An isoleucine on a helix of the target, the DUF3006 domain-containing protein from Bacillota, lies where two loops of our starting nanobody meet. Its helical neighbors mix hydrophobic and charged side chains, and a group of strands completes the site. All structures and outcomes here are computed predictions, and none comes from an assay.

Target sequence: MHTGIIDRFENRFAIIEYKDGSTKVMKKTRLPSDAQIGDQLFFHDDHSITIDTMGTAQLKKEIDTLADDLFEE

Starting nanobody: QVQLVESGGGLVQAGGSLRLSCAASGSISGILMMGWYRQAPGKERELVAAIFLDGDTRYADSVKGRFTISRDNAKNTVYLQMNSLKPEDTAVYYCNFLKRVGYYVPPNYVNYWGKGTPVTVSS

Modelled complex:
């Protein structure tokens, strides 16, 4: 099992950045139907892909803190 | 290696509109925030608007309701729609991308800056 993050969507493809900094392209249909940009993903040994809800929430909190710091000083 | 290229600046009368664009030269990933700063002569550079990876947008109070930031989800391109322009909006506008190096702790950030695009609002 390894991890990655949805960096962006391009037409019917998703660009995934993995923990090692590499990126790969895959079809959006390989992802959970509710997957969004910024979601962290688990890539299981059985080739299934699930959302890492805790990792996704941690990144969202980081973004909110950064935004508050940059704008609300 | 990655460079940001702004376009869309120029001279406009008060009350007018301009649309700024900024695109990365080449492939880049890990962009947590795309933003616009501005710097008027004799003033410090100030953050005007930002759009974050999750789609959240924030604005400086001086531009709320008049400026709208957006991005092209398919590309690392950011836009700033500037409406109801005032002479005090006159500045050089800089595109800024904030890259998060990795998506694991601790956070490490790298900034990319454009060369700037001048905007002049005449009364």
């Amino acid at each position: 099992m390894h991890t990655g993050i949805i960096d962006r969507f391009e037409n019917r493809f998703a660009i995934i950045e993995y923990k090692d900094g590499s990126t790969k392209v895959m079809k959006k249909t390989r992802l959970p139907s509710d997957a969004q940009i910024g979601d962290q993903l688990f890539f299981h040994d059985d080739h299934s892909i699930t959302i890492d809800t805790m990792g996704t929430a941690q990144l969202k909190k980081e973004i909110d803190t950064l935004a508050d710091d940059l704008f609300e000083e | 290696q990655v460079q940001l290229v702004e376009s869309g600046g120029g001279l406009v009368q008060a009350g007018g509109s301009l649309r700024l664009s900024c695109a990365a030269s080449g492939s880049i990933s890990g962009i947590l925030m795309m933003g616009w700063y501005r710097q008027a002569p004799g003033k410090e550079r100030e953050l005007v608007a930002a759009i974050f990876l999750d789609g959240d947008t924030r604005y400086a109070d001086s531009v709320k309701g008049r400026f709208t930031i957006s991005r092209d989800n398919a590309k690392n391109t950011v836009y700033l729609q500037m409406n109801s322009l005032k002479p005090e909006d006159t500045a050089v506008y800089y595109c800024n991308f904030l890259k998060r190096v990795g998506y694991y702790v601790p956070p490490n950030y790298v900034n990319y800056w454009g060369k700037g695009t001048p905007v002049t609002v005449s009364s």

Numbering runs sequentially along each chain, without an antibody scheme. The isoleucine is target Ile63, touched by binder Leu32 of CDR1 and by Phe52 and Asp54 of CDR2. CDR3 reaches both the helical face and the strands. Each candidate makes replacements in the working design, the best so far, and is compared with it.

We begin with p.Phe52Tyr/p.Tyr104Glu. Binder Phe52 rests on target Ile63, Leu66 and Ala67, while Tyr104 in CDR3 only grazes target Lys19. Predicted affinity stands far below that of the working design, which we keep. The pose shifts, with Tyr52 lying against target Lys60, Ile63 and Asp64 and hydrogen bonding to the aspartate. Glu104 finds no steady partner. The new hydroxyl may draw the ring toward polar neighbors, but the two replacements cannot be judged separately.

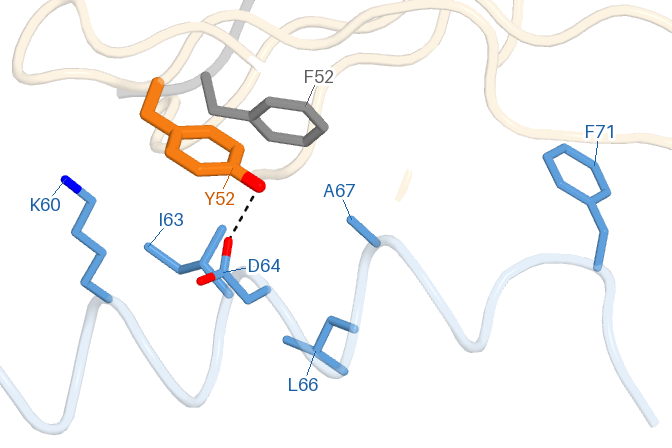
The p.Phe52Tyr replacement near target Ile63, Asp64 and Ala67, with the old side chain gray, the new one orange and target residues blue. In every panel, a dashed line is a polar contact in that particular model; the description keeps to bonds found in a majority of the models.

The candidate p.Tyr104Arg changes only the tyrosine that brushes target Lys19. The binder is predicted to hold on about as tightly as before, and the working design stays. Arg104 makes no lasting contact, and binder Ser29 loses its hydrogen bond to target Glu17. The tyrosine apparently contributes little here.

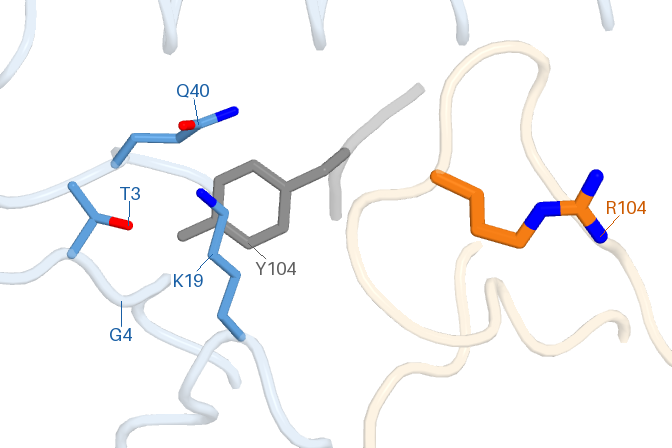
The p.Tyr104Arg replacement beside target Thr3, Gly4, Lys19 and Gln40.

In p.Leu53Asp, the old CDR2 leucine sits against target Ile37 and Gly38. Much predicted affinity is lost as a result, and we discard the candidate. No reliable pose emerges. A plausible reason is that a carboxylate gives up favorable contact with water on this nonpolar patch and gains little in return.

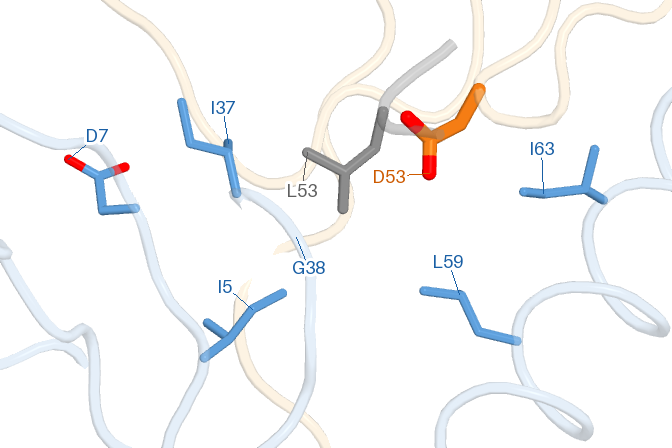
The p.Leu53Asp replacement near target Ile37, Gly38 and Leu59.

Next comes p.Ile31Ser/p.Tyr103Leu. Binder Ile31 in CDR1 has only a glancing contact with target Asp7, whereas Tyr103 in CDR3 lies on target Ile5 and Leu59. The prediction amounts to a major setback, so neither is kept. The complex cannot be modelled with confidence. Leucine may cover less surface than the ring, though losing Ile31 could also unsettle CDR1.

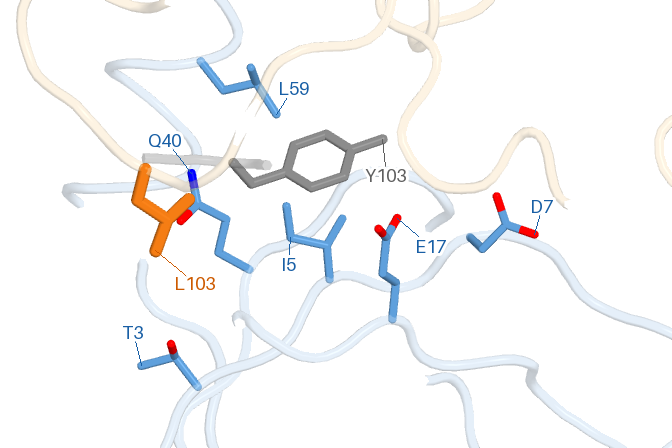
The p.Tyr103Leu replacement among target Ile5, Asp7, Glu17 and Leu59.

With p.Phe52Ile we return to the ring on target Ile63, Leu66 and Ala67. The computed affinity points down, and phenylalanine stays. Ile52 reaches only Ile63. Binder Met33 picks up Leu66 and Ala67, but binder Leu98 loses Leu66. Hydrophobicity alone seems insufficient, probably because a short, branched side chain spans less of the helix.

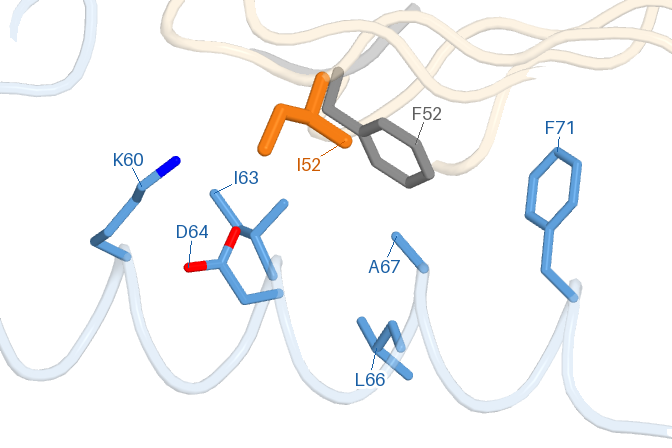
The p.Phe52Ile replacement facing target Ile63, Leu66 and Ala67.

Consider p.Arg58Lys/p.Val105Ser. Binder Arg58 in CDR2 lies along target Ala67 and Phe71 and forms a salt bridge with Asp68, while Val105 in CDR3 has no steady contact. Affinity is predicted to stand well below the working design's, and the pair is dropped. There is no trustworthy pose to inspect. Lysine preserves the charge but lacks arginine's flat guanidinium group, which may matter; an effect of serine on loop shape is also possible.

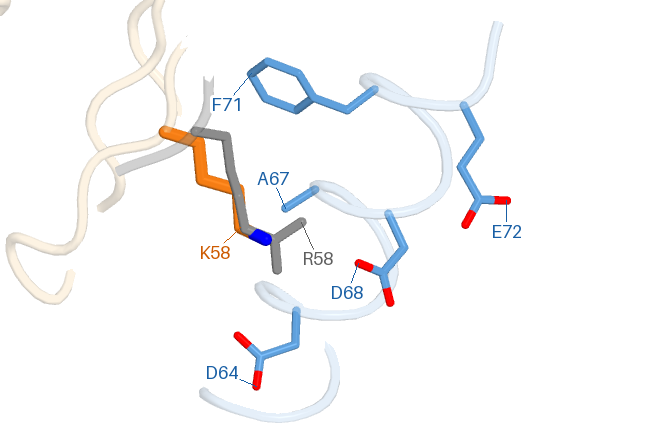
The p.Arg58Lys replacement near target Ala67, Asp68 and Phe71.

The candidate p.Ala50Lys/p.Tyr104Trp replaces a CDR2 alanine that touches target Phe71 and the tyrosine at the edge of target Lys19. The binder is expected to hold on far more loosely, so we keep the working design. Its placement is uncertain. A long, charged lysine may not fit where a methyl group meets a ring, and this pairing cannot tell us how tryptophan would fare alone.

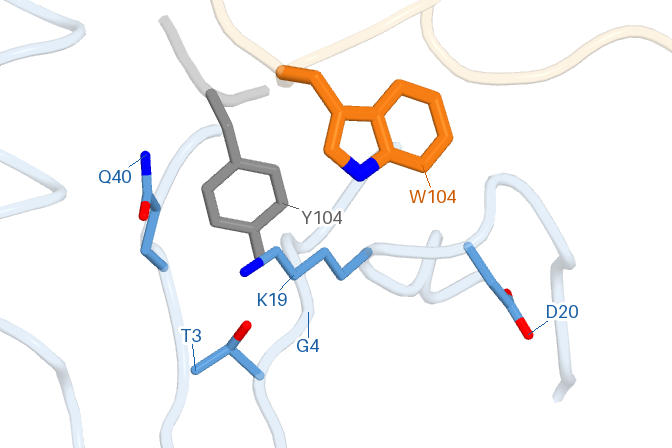
The p.Tyr104Trp replacement near target Thr3, Lys19 and Gln40, with the variant laid onto the earlier design's pose.

In p.Tyr104Phe, the same tyrosine, with its faint contact to target Lys19, loses just its hydroxyl. A large amount of predicted affinity is gained, and this becomes the working design. Phe104 settles against target Thr3, Gly4, Ile5, Tyr18, Lys19 and Gln40, while binder Tyr103 gains a hydrogen bond to target Asp7. We infer that this patch takes a plain ring more readily than a hydroxyl or a charge, both costly to bury. That would explain why tyrosine, arginine and glutamate all fail to settle there.

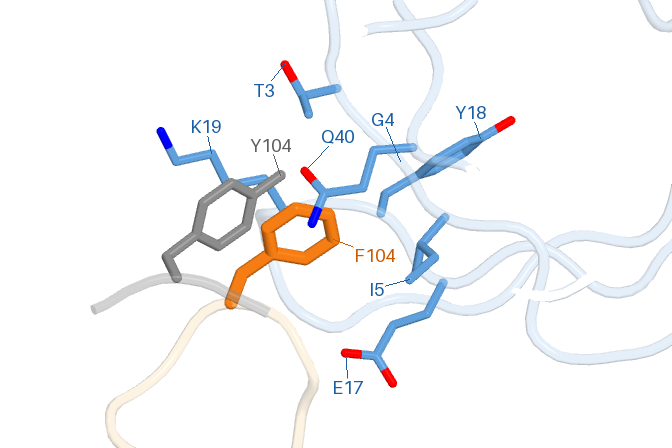
The p.Tyr104Phe replacement against target Thr3, Gly4, Ile5, Tyr18, Lys19 and Gln40.

Now take p.Ser29Gln/p.Arg58Tyr. Binder Ser29 in CDR1 skims target Arg8 and Asp7. Arg58 rests on target Ala67 and Phe71 and now pairs with both Asp68 and Glu73. In sum, the prediction is a severe setback, and both are rejected. No dependable pose results. Tyrosine cannot form those salt bridges, but glutamine may share the blame.

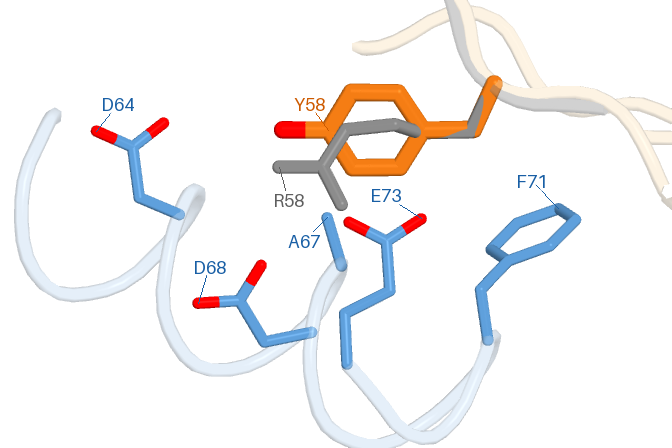
The p.Arg58Tyr replacement near target Asp68, Phe71 and Glu73, with the variant laid onto the earlier design's pose.

The candidate p.Leu32Pro/p.Met33Ala alters adjacent CDR1 residues, which touch target Ile63 and Leu70 respectively. The affinity prediction turns sharply down, leaving the working design unchanged. The binder finds no convincing position. Both replacements remove hydrophobic bulk, and proline also restricts the backbone, so lost packing and a distorted loop are both plausible.

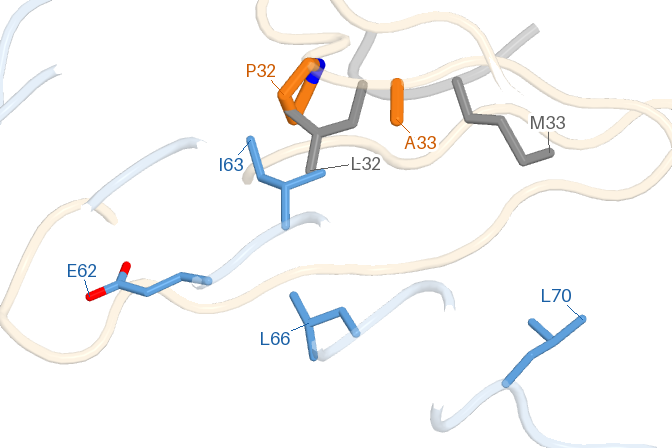
The p.Leu32Pro/p.Met33Ala replacements near target Ile63, Leu66 and Leu70.

With p.Asp56Trp we remove a CDR2 carboxylate lying close to the like charge of target Asp64. Predicted affinity stands level with the working design's, and aspartate remains. Trp56 has no consistent contact. Either the repulsion is mild, or its relief is offset elsewhere, since binder Leu98 loses touch with target Leu66.

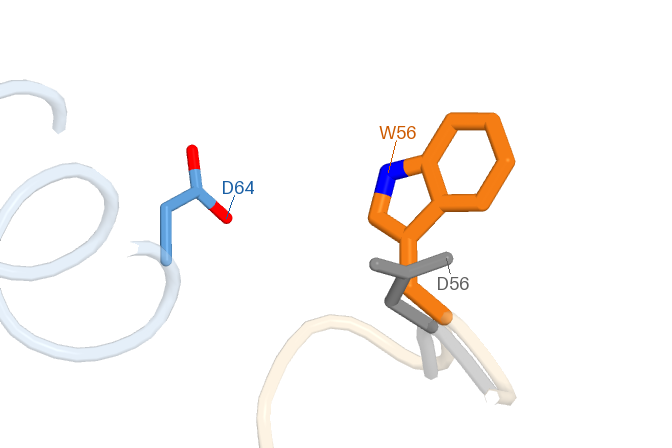
The p.Asp56Trp replacement near target Asp64.

The replacement p.Leu98Phe concerns a CDR3 leucine resting on target Leu66. The modelled binder holds on about as firmly as the working design, so the change is not adopted. Phe98 touches the same Leu66. Either hydrophobic side chain seems adequate, and the ring finds no further partner.

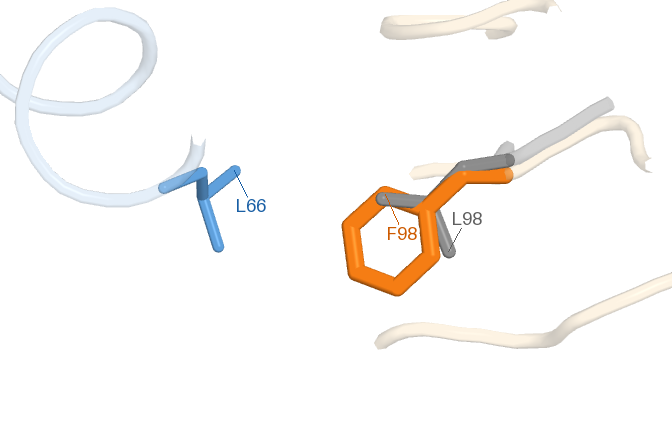
The p.Leu98Phe replacement beside target Leu66.

In p.Leu32Pro/p.Leu98Gly, the old binder leucines contact target Ile63 and Leu66 respectively. Predicted affinity is lost by a wide margin, and both leucines stay. No credible pose is obtained. Proline at 32 is common to both failed CDR1 candidates that alter this leucine, which makes it suspect, but glycine also strips away the side chain covering Leu66.

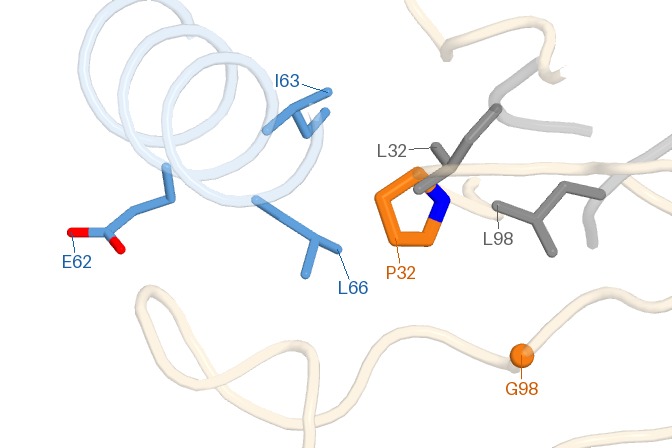
The p.Leu32Pro/p.Leu98Gly replacements near target Glu62, Ile63 and Leu66.

We turn to p.Leu32Val/p.Asp54Phe. Binder Leu32 touches target Ile63, while Asp54 forms a salt bridge with target Lys60 but sits near the negative Asp64. The predicted result is an improvement, and both replacements enter the working design. Val32 keeps the Ile63 contact. Phe54 nestles among target Gly38, Thr56, Leu59, Lys60 and Ile63, and binder Phe52 now reaches target Leu70 and Phe71. Broader packing and less repulsion may outweigh the lost salt bridge, although neither replacement is tested alone.

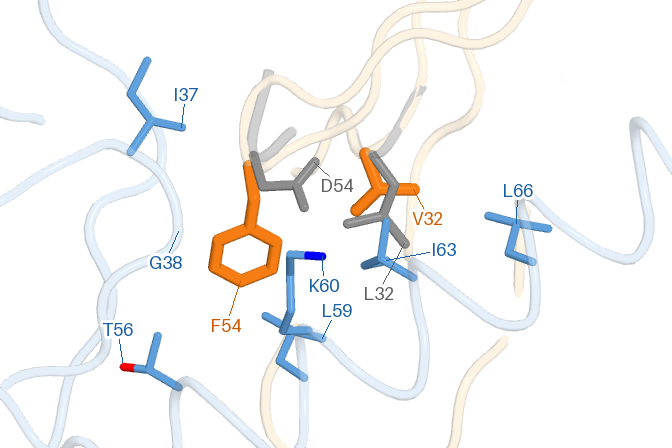
The p.Leu32Val/p.Asp54Phe replacements among target Gly38, Thr56, Leu59, Lys60 and Ile63.

The candidate p.Leu53Gly/p.Pro107Ala changes the leucine now on target Ile37, Gly38 and Leu59, along with a CDR3 proline against target Glu62. The computed affinity moves down, and neither is carried forward. Gly53 barely reaches target Ile37 and Ile63, and Ala107 only skirts Glu62. Lost packing and greater loop flexibility at either position could account for this.

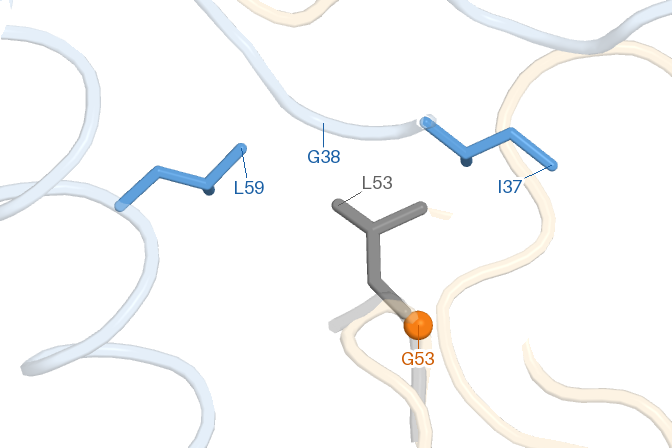
The p.Leu53Gly replacement near target Ile37, Gly38 and Leu59.

Next is p.Ser29Arg/p.Phe104Arg. Binder Ser29 lightly touches target Asp7 and Arg8, and Phe104 occupies the patch around target Ile5 and Tyr18. Predicted affinity stands far beneath that of the working design, which we retain. Arg29 meets target Thr23, forms a salt bridge with Glu17 and hydrogen bonds to the Gly21 backbone. Arg104 again has no stable contact. The new polar interactions apparently cannot make up for the vacated patch.

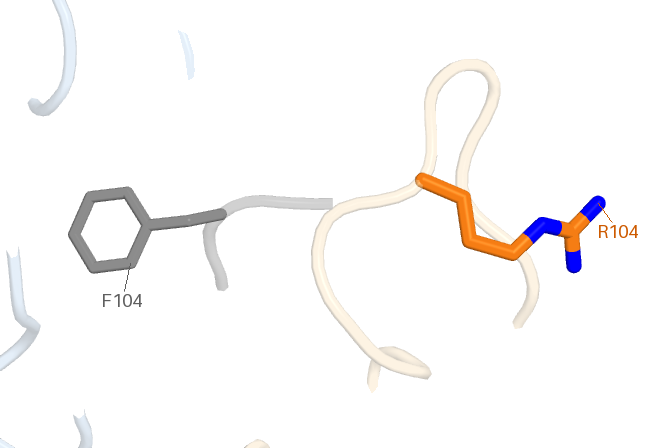
The p.Phe104Arg replacement, with the old binder laid onto the new pose and no target residue close enough to be drawn.

In p.Tyr103Lys, the old ring lies against target Ile5, Asp7, Glu17 and Leu59, hydrogen bonding to Asp7 and, through the backbone, to Glu17. The binder is predicted to hold on more loosely, so tyrosine stays. Lys103 touches only target Lys19, and binder Phe104 loses target Thr3 and Gly4. Despite the nearby acids, positive charge seems a poor substitute for a ring that packs, hydrogen bonds and perhaps positions its neighbor.

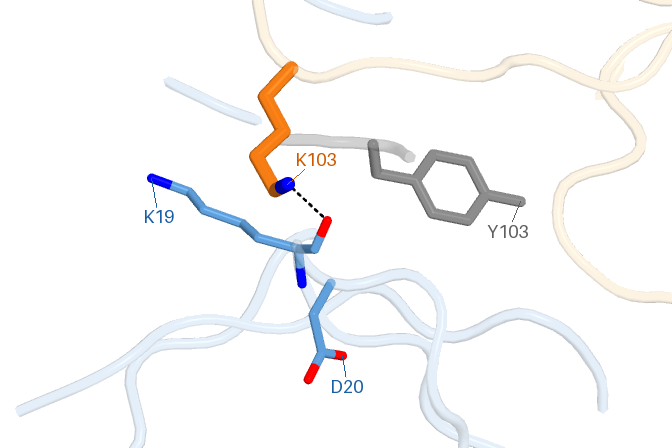
The p.Tyr103Lys replacement near target Lys19 and Asp20, with the old binder laid onto the new pose.

The best design overall is p.Leu32Val/p.Asp54Phe/p.Tyr104Phe. It is predicted to bind far better than the starting nanobody, and its interface is modelled with confidence.

Final sequence: QVQLVESGGGLVQAGGSLRLSCAASGSISGIVMMGWYRQAPGKERELVAAIFLFGDTRYADSVKGRFTISRDNAKNTVYLQMNSLKPEDTAVYYCNFLKRVGYFVPPNYVNYWGKGTPVTVSS

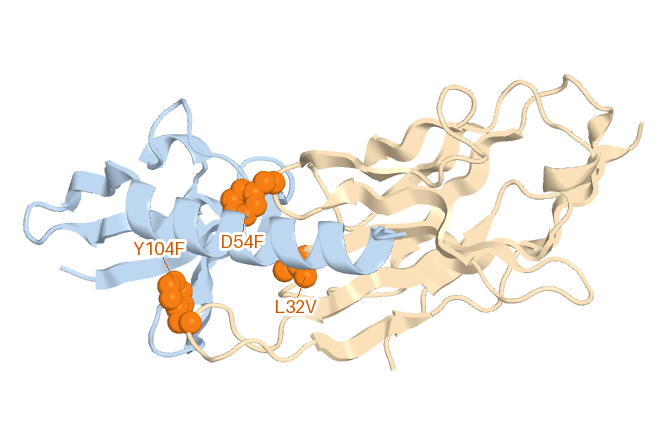
The whole final complex, with the target pale blue, the binder pale orange and the side chains that differ from the start as orange spheres.

What does this target want? On its strands, the predictions favor neighboring aromatics: phenylalanine at binder position 104 for the patch around target Ile5 and Tyr18, and tyrosine at 103, which combines packing with hydrogen bonds to target Asp7 and Glu17. The phenylalanine has the clearest support, since it improves the prediction on its own.

On the helical face, they favor phenylalanine at binder position 52, spanning target Ile63 to Phe71, and leucine at 53, beside target Ile37. Phenylalanine at 54 and valine at 32 are favored as a pair around target Ile63, and position 98 accepts leucine or phenylalanine against target Leu66. Arginine at 58, bridging to target Asp68, and alanine at 50, against target Phe71, seem worth preserving, though that evidence comes from paired replacements.

The predictions argue against charge at binder positions 53, 103 and 104, against isoleucine at 52 and, less certainly, against proline at 32. Added bulk at 56 or 98 brings no predicted benefit. Overall, they favor well-fitted hydrophobic side chains on the target's nonpolar patches, with charged groups left to find partners at the edges.